# Mutating a minibinder against a phage DUF7173 protein

Our target is a DUF7173 domain-containing protein from an uncultured Caudovirales phage.

Target sequence: MATVKELTNDWMAAKTDERLANLRRIAIEEQLVKLVSTKEEGSITTDIGDGIKVTTTGKLSYKVDRVTLDELTESWPEDIRPVRLELKVDETRLKKIRAEQPKLWSQIARAVEVKPQKTGVSIEIEE

Starting binder: SSRFDRQIREVMALLESLEERYAEVGGEDEARSERILKLIEAAQKELKIIMRLRAFEQRQEREQQ

Predicted starting complex, target first:
């Protein structure tokens, strides 16, 4: 039966392998994008034979001044304006209600499905 | 050899390859040079972690009685 120390060491070794594999993959991607066609924005697929296709996707970052954009597009039709309002559940508040406010929770419980998820594990070595 | 010895060899090989590519780019592609440098730094960080894990494992083995 494995001990906590043995499992901890096994976990850390496995995590290191995961990180090394990820670093190697990214390094290979840097070489691949020099050898196949790319776009500034959008995807290109290169058929390298043997049923293997390589797709690169050019990406641009858009940093938007929301106040200025809203002012500049104020008169635009709603379906063309590049802005939409999205209502999102505040999960922090939801968790707090479930933990601390049973009467309020009972009012909304039928709208919420609560499922257990995998327990998170993090391991650190201190100096 | 320990599992960490293999990992050290692998990260050292990766660093050697990355350093070669960094030298080949020079100043010709600033964005690519920056990305390779970040990979080198990440690999160096992993090497330090692996070395500490190996030292910790070796100490645990010496403390077994």
């Amino acid at each position: 039966m494995a001990t906590v120390k043995e499992l901890t060491n096994d976990w850390m070794a496995a995590k290191t392998d995961e990180r090394l594999a990820n670093l190697r993959r990214i390094a290979i991607e840097e070489q691949l994008v020099k050898l196949v066609s790319t776009k500034e924005e959008g995807s290109i697929t290169t058929d390298i034979g043997d049923g293997i296709k390589v797709t690169t996707t050019g990406k641009l970052s858009y940093k938007v001044d929301r106040v200025t954009l809203d002012e500049l597009t104020e008169s635009w039709p709603e379906d063309i304006r590049p802005v939409r309002l999205e209502l999102k559940v505040d999960e922090t508040r939801l968790k707090k209600i479930r933990a601390e406010q049973p009467k309020l929770w009972s009012q909304i419980a039928r709208a919420v499905e609560v499922k257990p998820q995998k327990t998170g594990v993090s391991i650190e070595i201190e100096e | 050899s320990s599992r960490f010895d293999r990992q050290i060899r692998e990260v050292m090989a990766l660093l050697e390859s990355l350093e070669e590519r960094y030298a080949e780019v020079g100043g010709e592609d600033e964005a690519r040079s920056e990305r390779i440098l970040k990979l080198i730094e990440a690999a160096q960080k992993e090497l330090k972690i692996i070395m500490r894990l190996r030292a910790f494992e070796q100490r645990q083995e010496r403390e077994q009685q």

Every structure here is computed, as is every verdict on whether binding rises, falls or holds, and nothing is measured.

## Trial 1: R3Y and V11I

Predicted affinity after R3Y and V11I stands far below that of the starting design. Originally, R3 in the binder's N-terminal loop forms a salt bridge with target D10 and touches A13, while V11 in its first helix rests against target L20. Tyrosine removes a charge and isoleucine adds bulk. The variant cannot be placed reliably on the target, and either mutation could be responsible. We keep the starting design as the current lead.

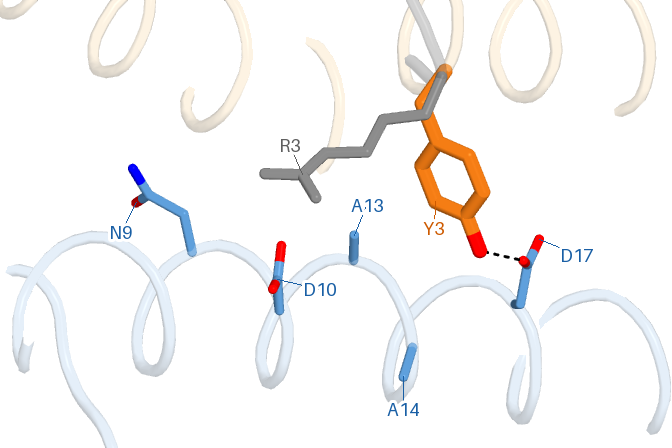
R3Y near target D10 and A13, with the old side chain gray, the new one orange and target residues blue. Throughout, dashed lines are the polar contacts of just the one model drawn; the text counts only contacts that most of the models share.

## Trial 2: L39Y

For L39Y, predicted binding to the target is lower. In the binder's second helix, leucine lies against target I26 and A27. Tyrosine keeps only I26, and other contacts fade, including binder F4 with target A13. Perhaps the ring is too large for this spot. We leave it behind.

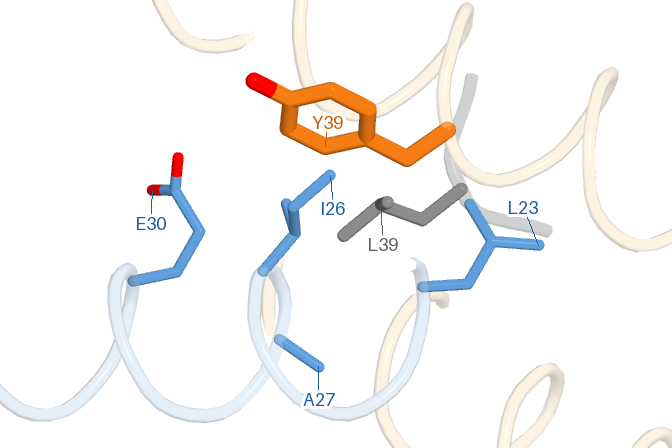
L39Y with target L23, I26, A27 and E30.

## Trial 3: R3E and R6A

Once R3E and R6A are introduced, the modelled interaction weakens sharply, and we discard the pair. Binder R3 pairs with target D10, and R6, in the first helix, with target D17. Glutamate faces an acid with a like charge, and alanine cannot form a salt bridge. No dependable binding arrangement emerges, plausibly because this acidic patch needs positive partners.

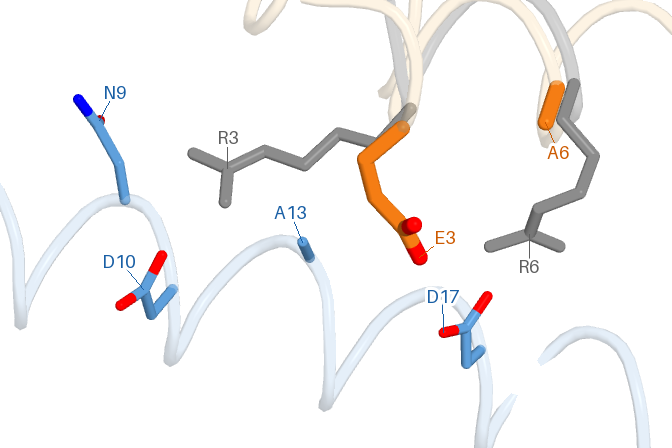
R3E and R6A with target D10, A13 and D17.

## Trial 4: R52H

Under R52H, predicted affinity holds steady. Arginine, in the binder's second helix, forms a salt bridge with the target's terminal E127. The shorter, mostly neutral histidine touches target I125 instead. Either that compensates or the salt bridge contributes little. The current lead stays.

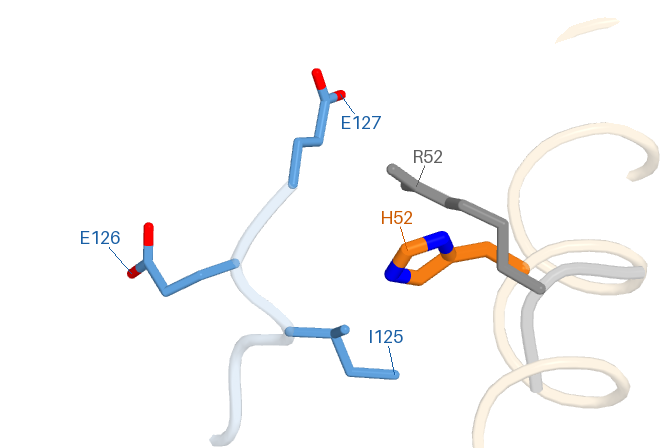
R52H with target I125, E126 and E127.

## Trial 5: E46I and I50A

We evaluate E46I and I50A, which are predicted to hurt binding badly. Both sit in the binder's second helix. E46 lies along target R19 and L20 and forms a salt bridge with R19, while I50 covers target T16. The mutations remove a charge and shrink a hydrophobic side chain, and the complex becomes uncertain. We cannot divide the blame, and keep neither.

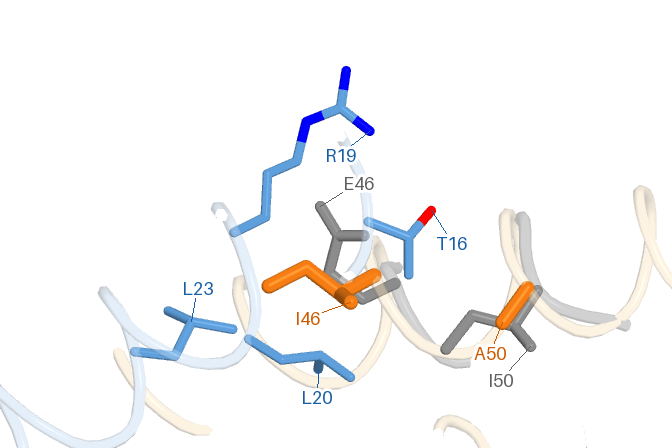
E46I and I50A, overlaid on the earlier design's pose, with target T16, R19, L20 and L23.

## Trial 6: L53Y

Predicted affinity after L53Y stands above that of the current lead. At this position in the binder's second helix, leucine and tyrosine both touch target M12 and I125. Binder F4 now reaches M12 too. A longer side chain with a polar tip may suit this site, though the contacts don't settle the reason. We carry L53Y forward.

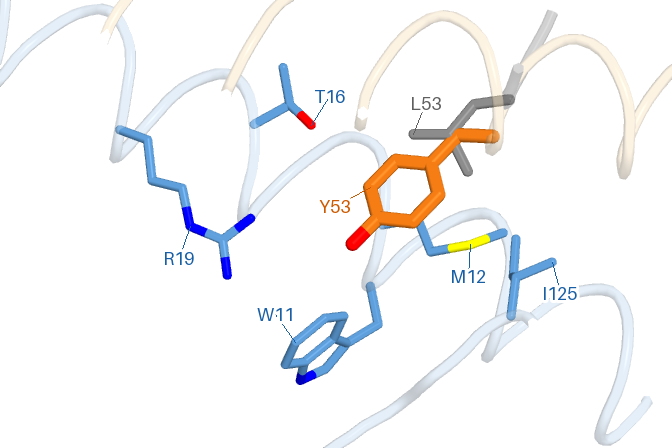
L53Y with target W11, M12, T16, R19 and I125.

## Trial 7: F4I and R32K

For F4I and R32K, computed binding is much lower. In the binder's loop, F4 covers target M12 and A13, whereas isoleucine finds no lasting partner. In the second helix, R32 forms a salt bridge with target E30, but lysine is left only near the like-charged target K34. Binder Y53 also slips off target I125. Any of these changes could contribute, and we drop both mutations.

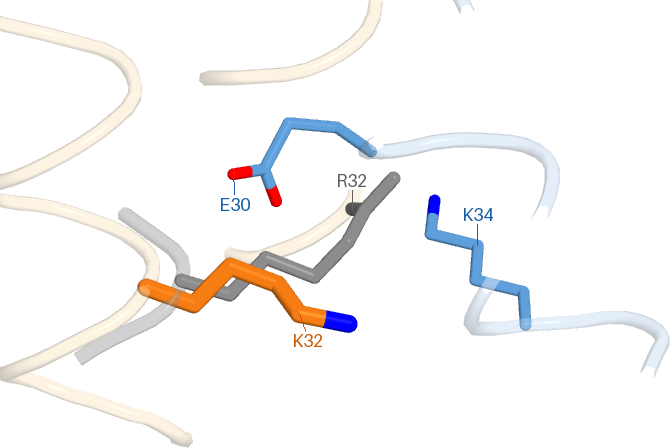
R32K with target E30 and K34.

## Trial 8: S2M and R52K

Once S2M and R52K are introduced, the predicted interaction strengthens. Binder loop position 2 makes no sustained contact as serine or methionine. R52 only grazes target I125 and E127 in the current lead, while lysine nestles against both, hydrogen-bonding to the I125 backbone and forming a salt bridge with E127. That makes lysine the likelier contributor, although it isn't tested alone. Both mutations join the current lead.

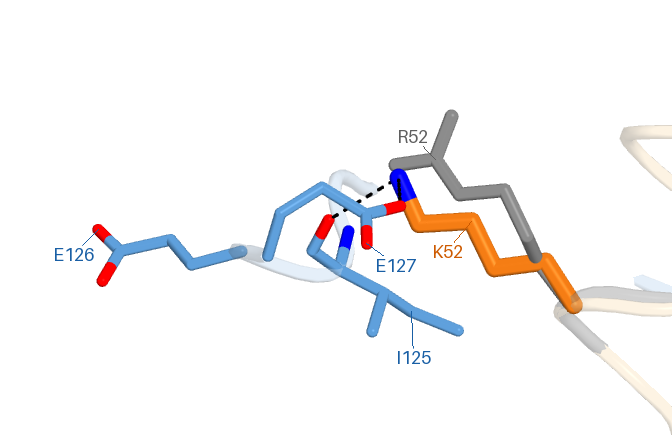
R52K with target I125, E126 and E127.

## Trial 9: R21M and E57V

Under R21M and E57V, predicted affinity goes up. In the binder's first helix, methionine touches target Q31 just as arginine does. In the second, E57 has no regular partner, while valine meets target N9. Binder R3 and Q7 give up some contacts. The new contact may help, as may removing an acid near target D10, but neither mutation is isolated. We keep both.

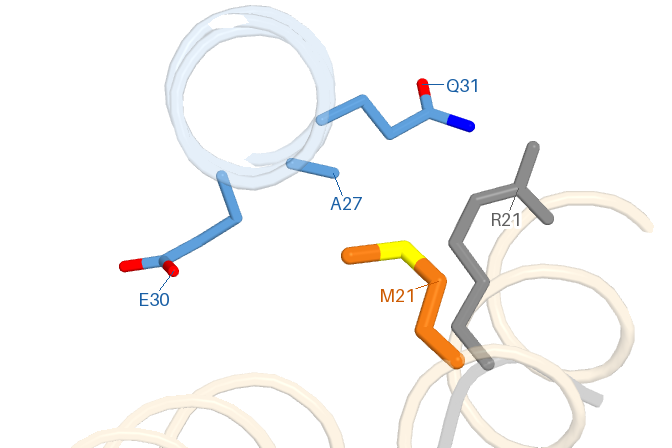
R21M with target A27, E30 and Q31.

## Trial 10: V11A

We evaluate V11A, which is predicted neither to help nor to hurt binding. Valine leans on target L20, and the smaller alanine hardly reaches it. Other binder residues also cover L20, which may make this contact dispensable. The current lead retains valine.

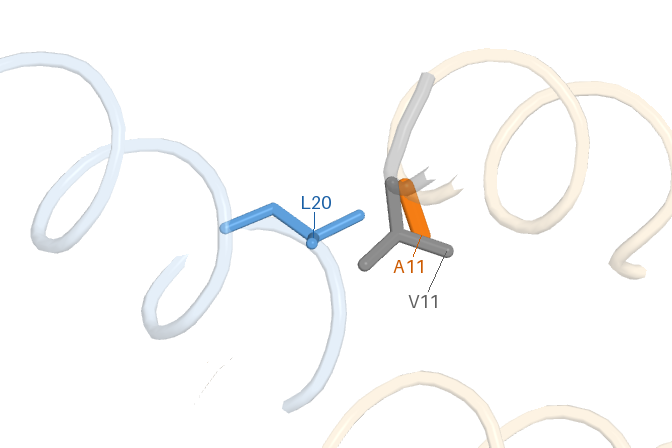
V11A with target L20.

## Trial 11: V11A and E16R

Predicted affinity after V11A and E16R stands level with that of the current lead. Alanine again pulls back from target L20, and binder L14 loses target R24. Position 16, in the binder's first helix, stays clear of the target with either charge, which probably explains why the reversal is tolerated. We adopt neither.

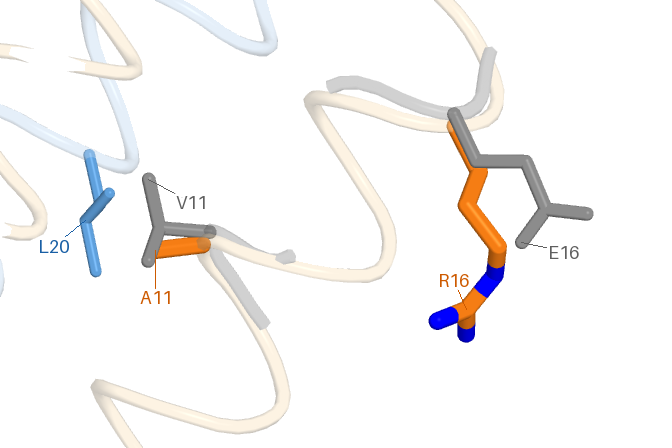
The V11A and E16R variant near target L20.

## Trial 12: V11A and Q44E

For V11A and Q44E, modelled binding is steady. Alanine again only skims target L20, and position 44, in the binder's second helix, has no consistent partner as glutamine or glutamate. Binder K52 regains a salt bridge with target E127 that had lapsed in the current lead, with no net benefit. Nothing is carried forward.

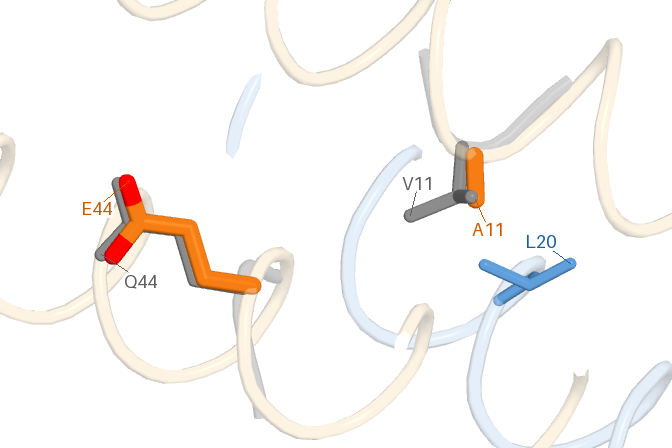
The V11A and Q44E variant near target L20.

## Trial 13: F4I and R32N

Once F4I and R32N are introduced, the predicted interaction weakens greatly. Isoleucine again abandons target M12 and A13. Binder R32 engages target E30 through both a salt bridge and a backbone hydrogen bond, whereas the short, neutral asparagine merely brushes E30 and K34. Binder R3 also switches from target D10 to D17. As in trial 7, the two positions are confounded, and we keep the current lead.

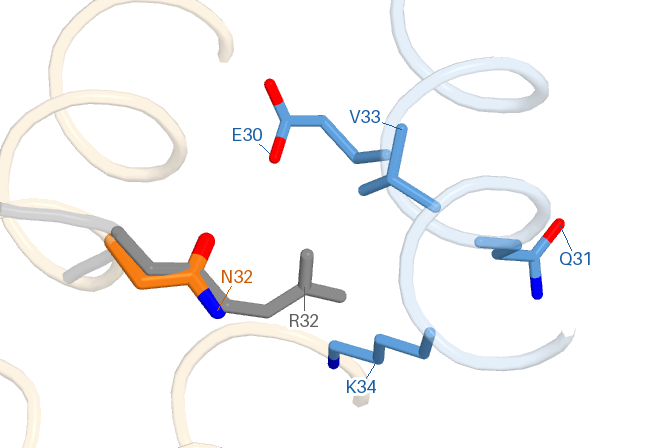
R32N with target E30, Q31, V33 and K34.

## Trial 14: E46T

Under E46T, predicted affinity goes down steeply, and the binder no longer settles convincingly on the target. Threonine lacks the charge to pair with target R19 and the length to lie along R19 and L20 as glutamate does. Like isoleucine in trial 5, it is also beta-branched, which helices tend to disfavor. This lone mutation shows that position 46 matters, so glutamate stays.

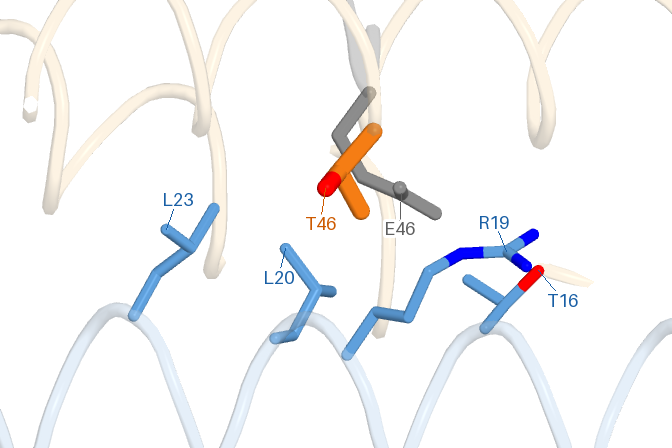
E46T, overlaid on the earlier design's pose, with target T16, R19, L20 and L23.

## Trial 15: Y53Q

We evaluate Y53Q, which is predicted to leave binding about the same. Glutamine touches target M12 and I125, as tyrosine does, so a ring seems unnecessary here. Curiously, binder F4 loses its contacts and R3 loses target D10. Binder R3 and Q7 gain contacts with target A13, which might compensate. We retain tyrosine.

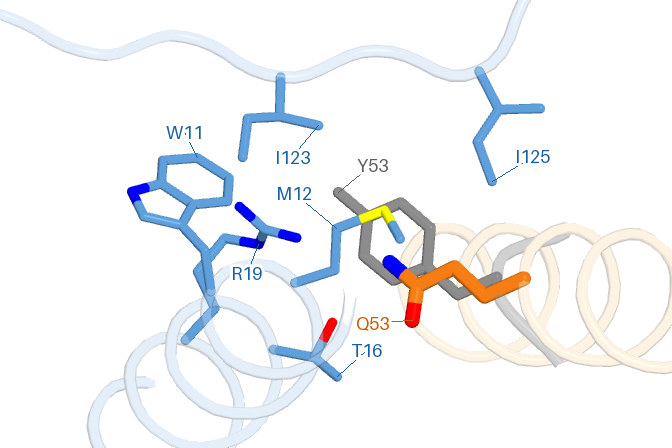
Y53Q with target M12, T16, I123 and I125.

## Trial 16: R6T and L39F

Predicted affinity after R6T and L39F stands below that of the current lead. Threonine gives up the salt bridge to target D17. Phenylalanine keeps leucine's contact with target I26 and adds E30, but binder A42 loses target L23. That echoes the possible crowding with L39Y, though the missing charge could also explain the decline. We take neither mutation.

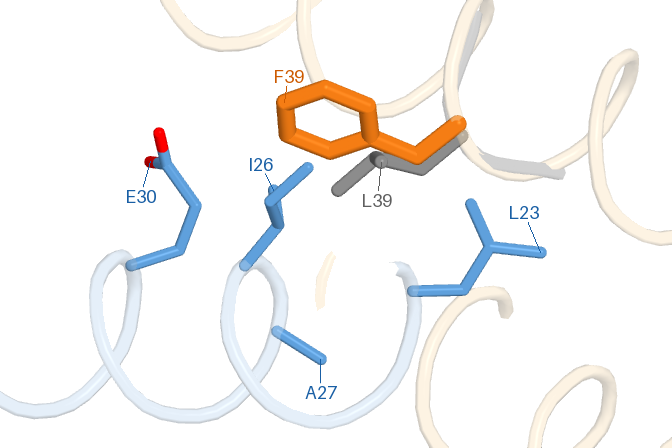
L39F with target L23, I26, A27 and E30.

## Trial 17: R6M and R32K

For R6M and R32K, predicted binding is lower, so the current lead stands. Neutral methionine loses target D17. Lysine keeps the positive charge yet scarcely reaches target E30, perhaps because it is shorter than arginine. A new salt bridge from binder E24 to target K34 does not make up the difference. The decline is milder than in trial 7, hinting that F4I contributes there, although the backgrounds differ.

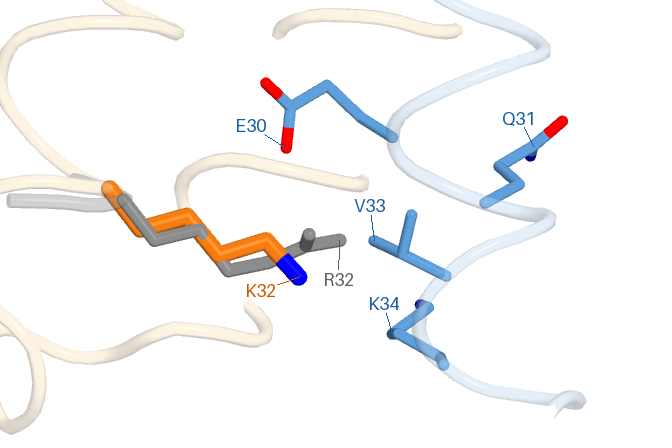
R32K with target E30, Q31, V33 and K34.

## The final design

The best design comes from trial 9 and carries S2M, R21M, R52K, L53Y and E57V. It is predicted to bind far better than the start, with a confidently modelled interface.

Final binder: SMRFDRQIREVMALLESLEEMYAEVGGEDEARSERILKLIEAAQKELKIIMKYRAFVQRQEREQQ

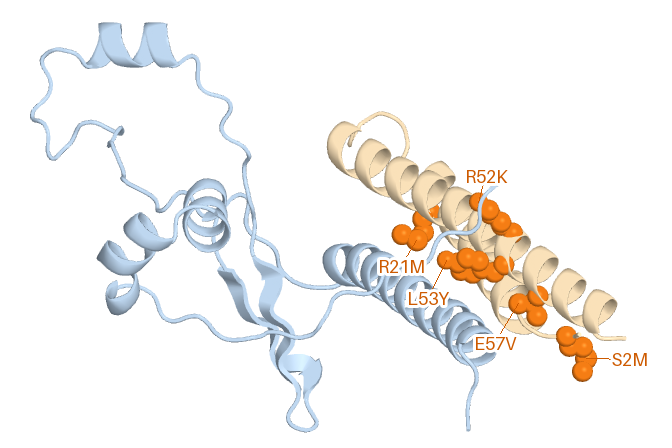
The final complex, with the target pale blue, the binder pale orange and side chains that differ from the start as orange spheres.

## What this target wants

The predictions favor charges matched to the target's helical face. The clearest case is glutamate at binder position 46, opposite target R19. Arginines at binder positions 3 and 6 meet target D10 and D17, and arginine at 32 meets target E30. Every variant replacing one of these arginines fares worse, though always alongside another mutation.

Among the nonpolar contacts, the predictions favor leucine at binder 39 against target I26 and, less certainly, F4 over target M12 and A13. Binder I50 covers target T16 and L20 but is never tested alone. At binder 53, tyrosine or glutamine serves against target M12 and I125. Lysine at 52, beside the target's tail, and methionine at 21 with valine at 57 are favored as parts of paired changes.

Binder position 11 tolerates alanine, and 16 and 44 tolerate the charge changes tried. The predictions argue against aromatic rings at 39, short uncharged residues at 46, and stripping positive charge from opposite the target's acidic patches.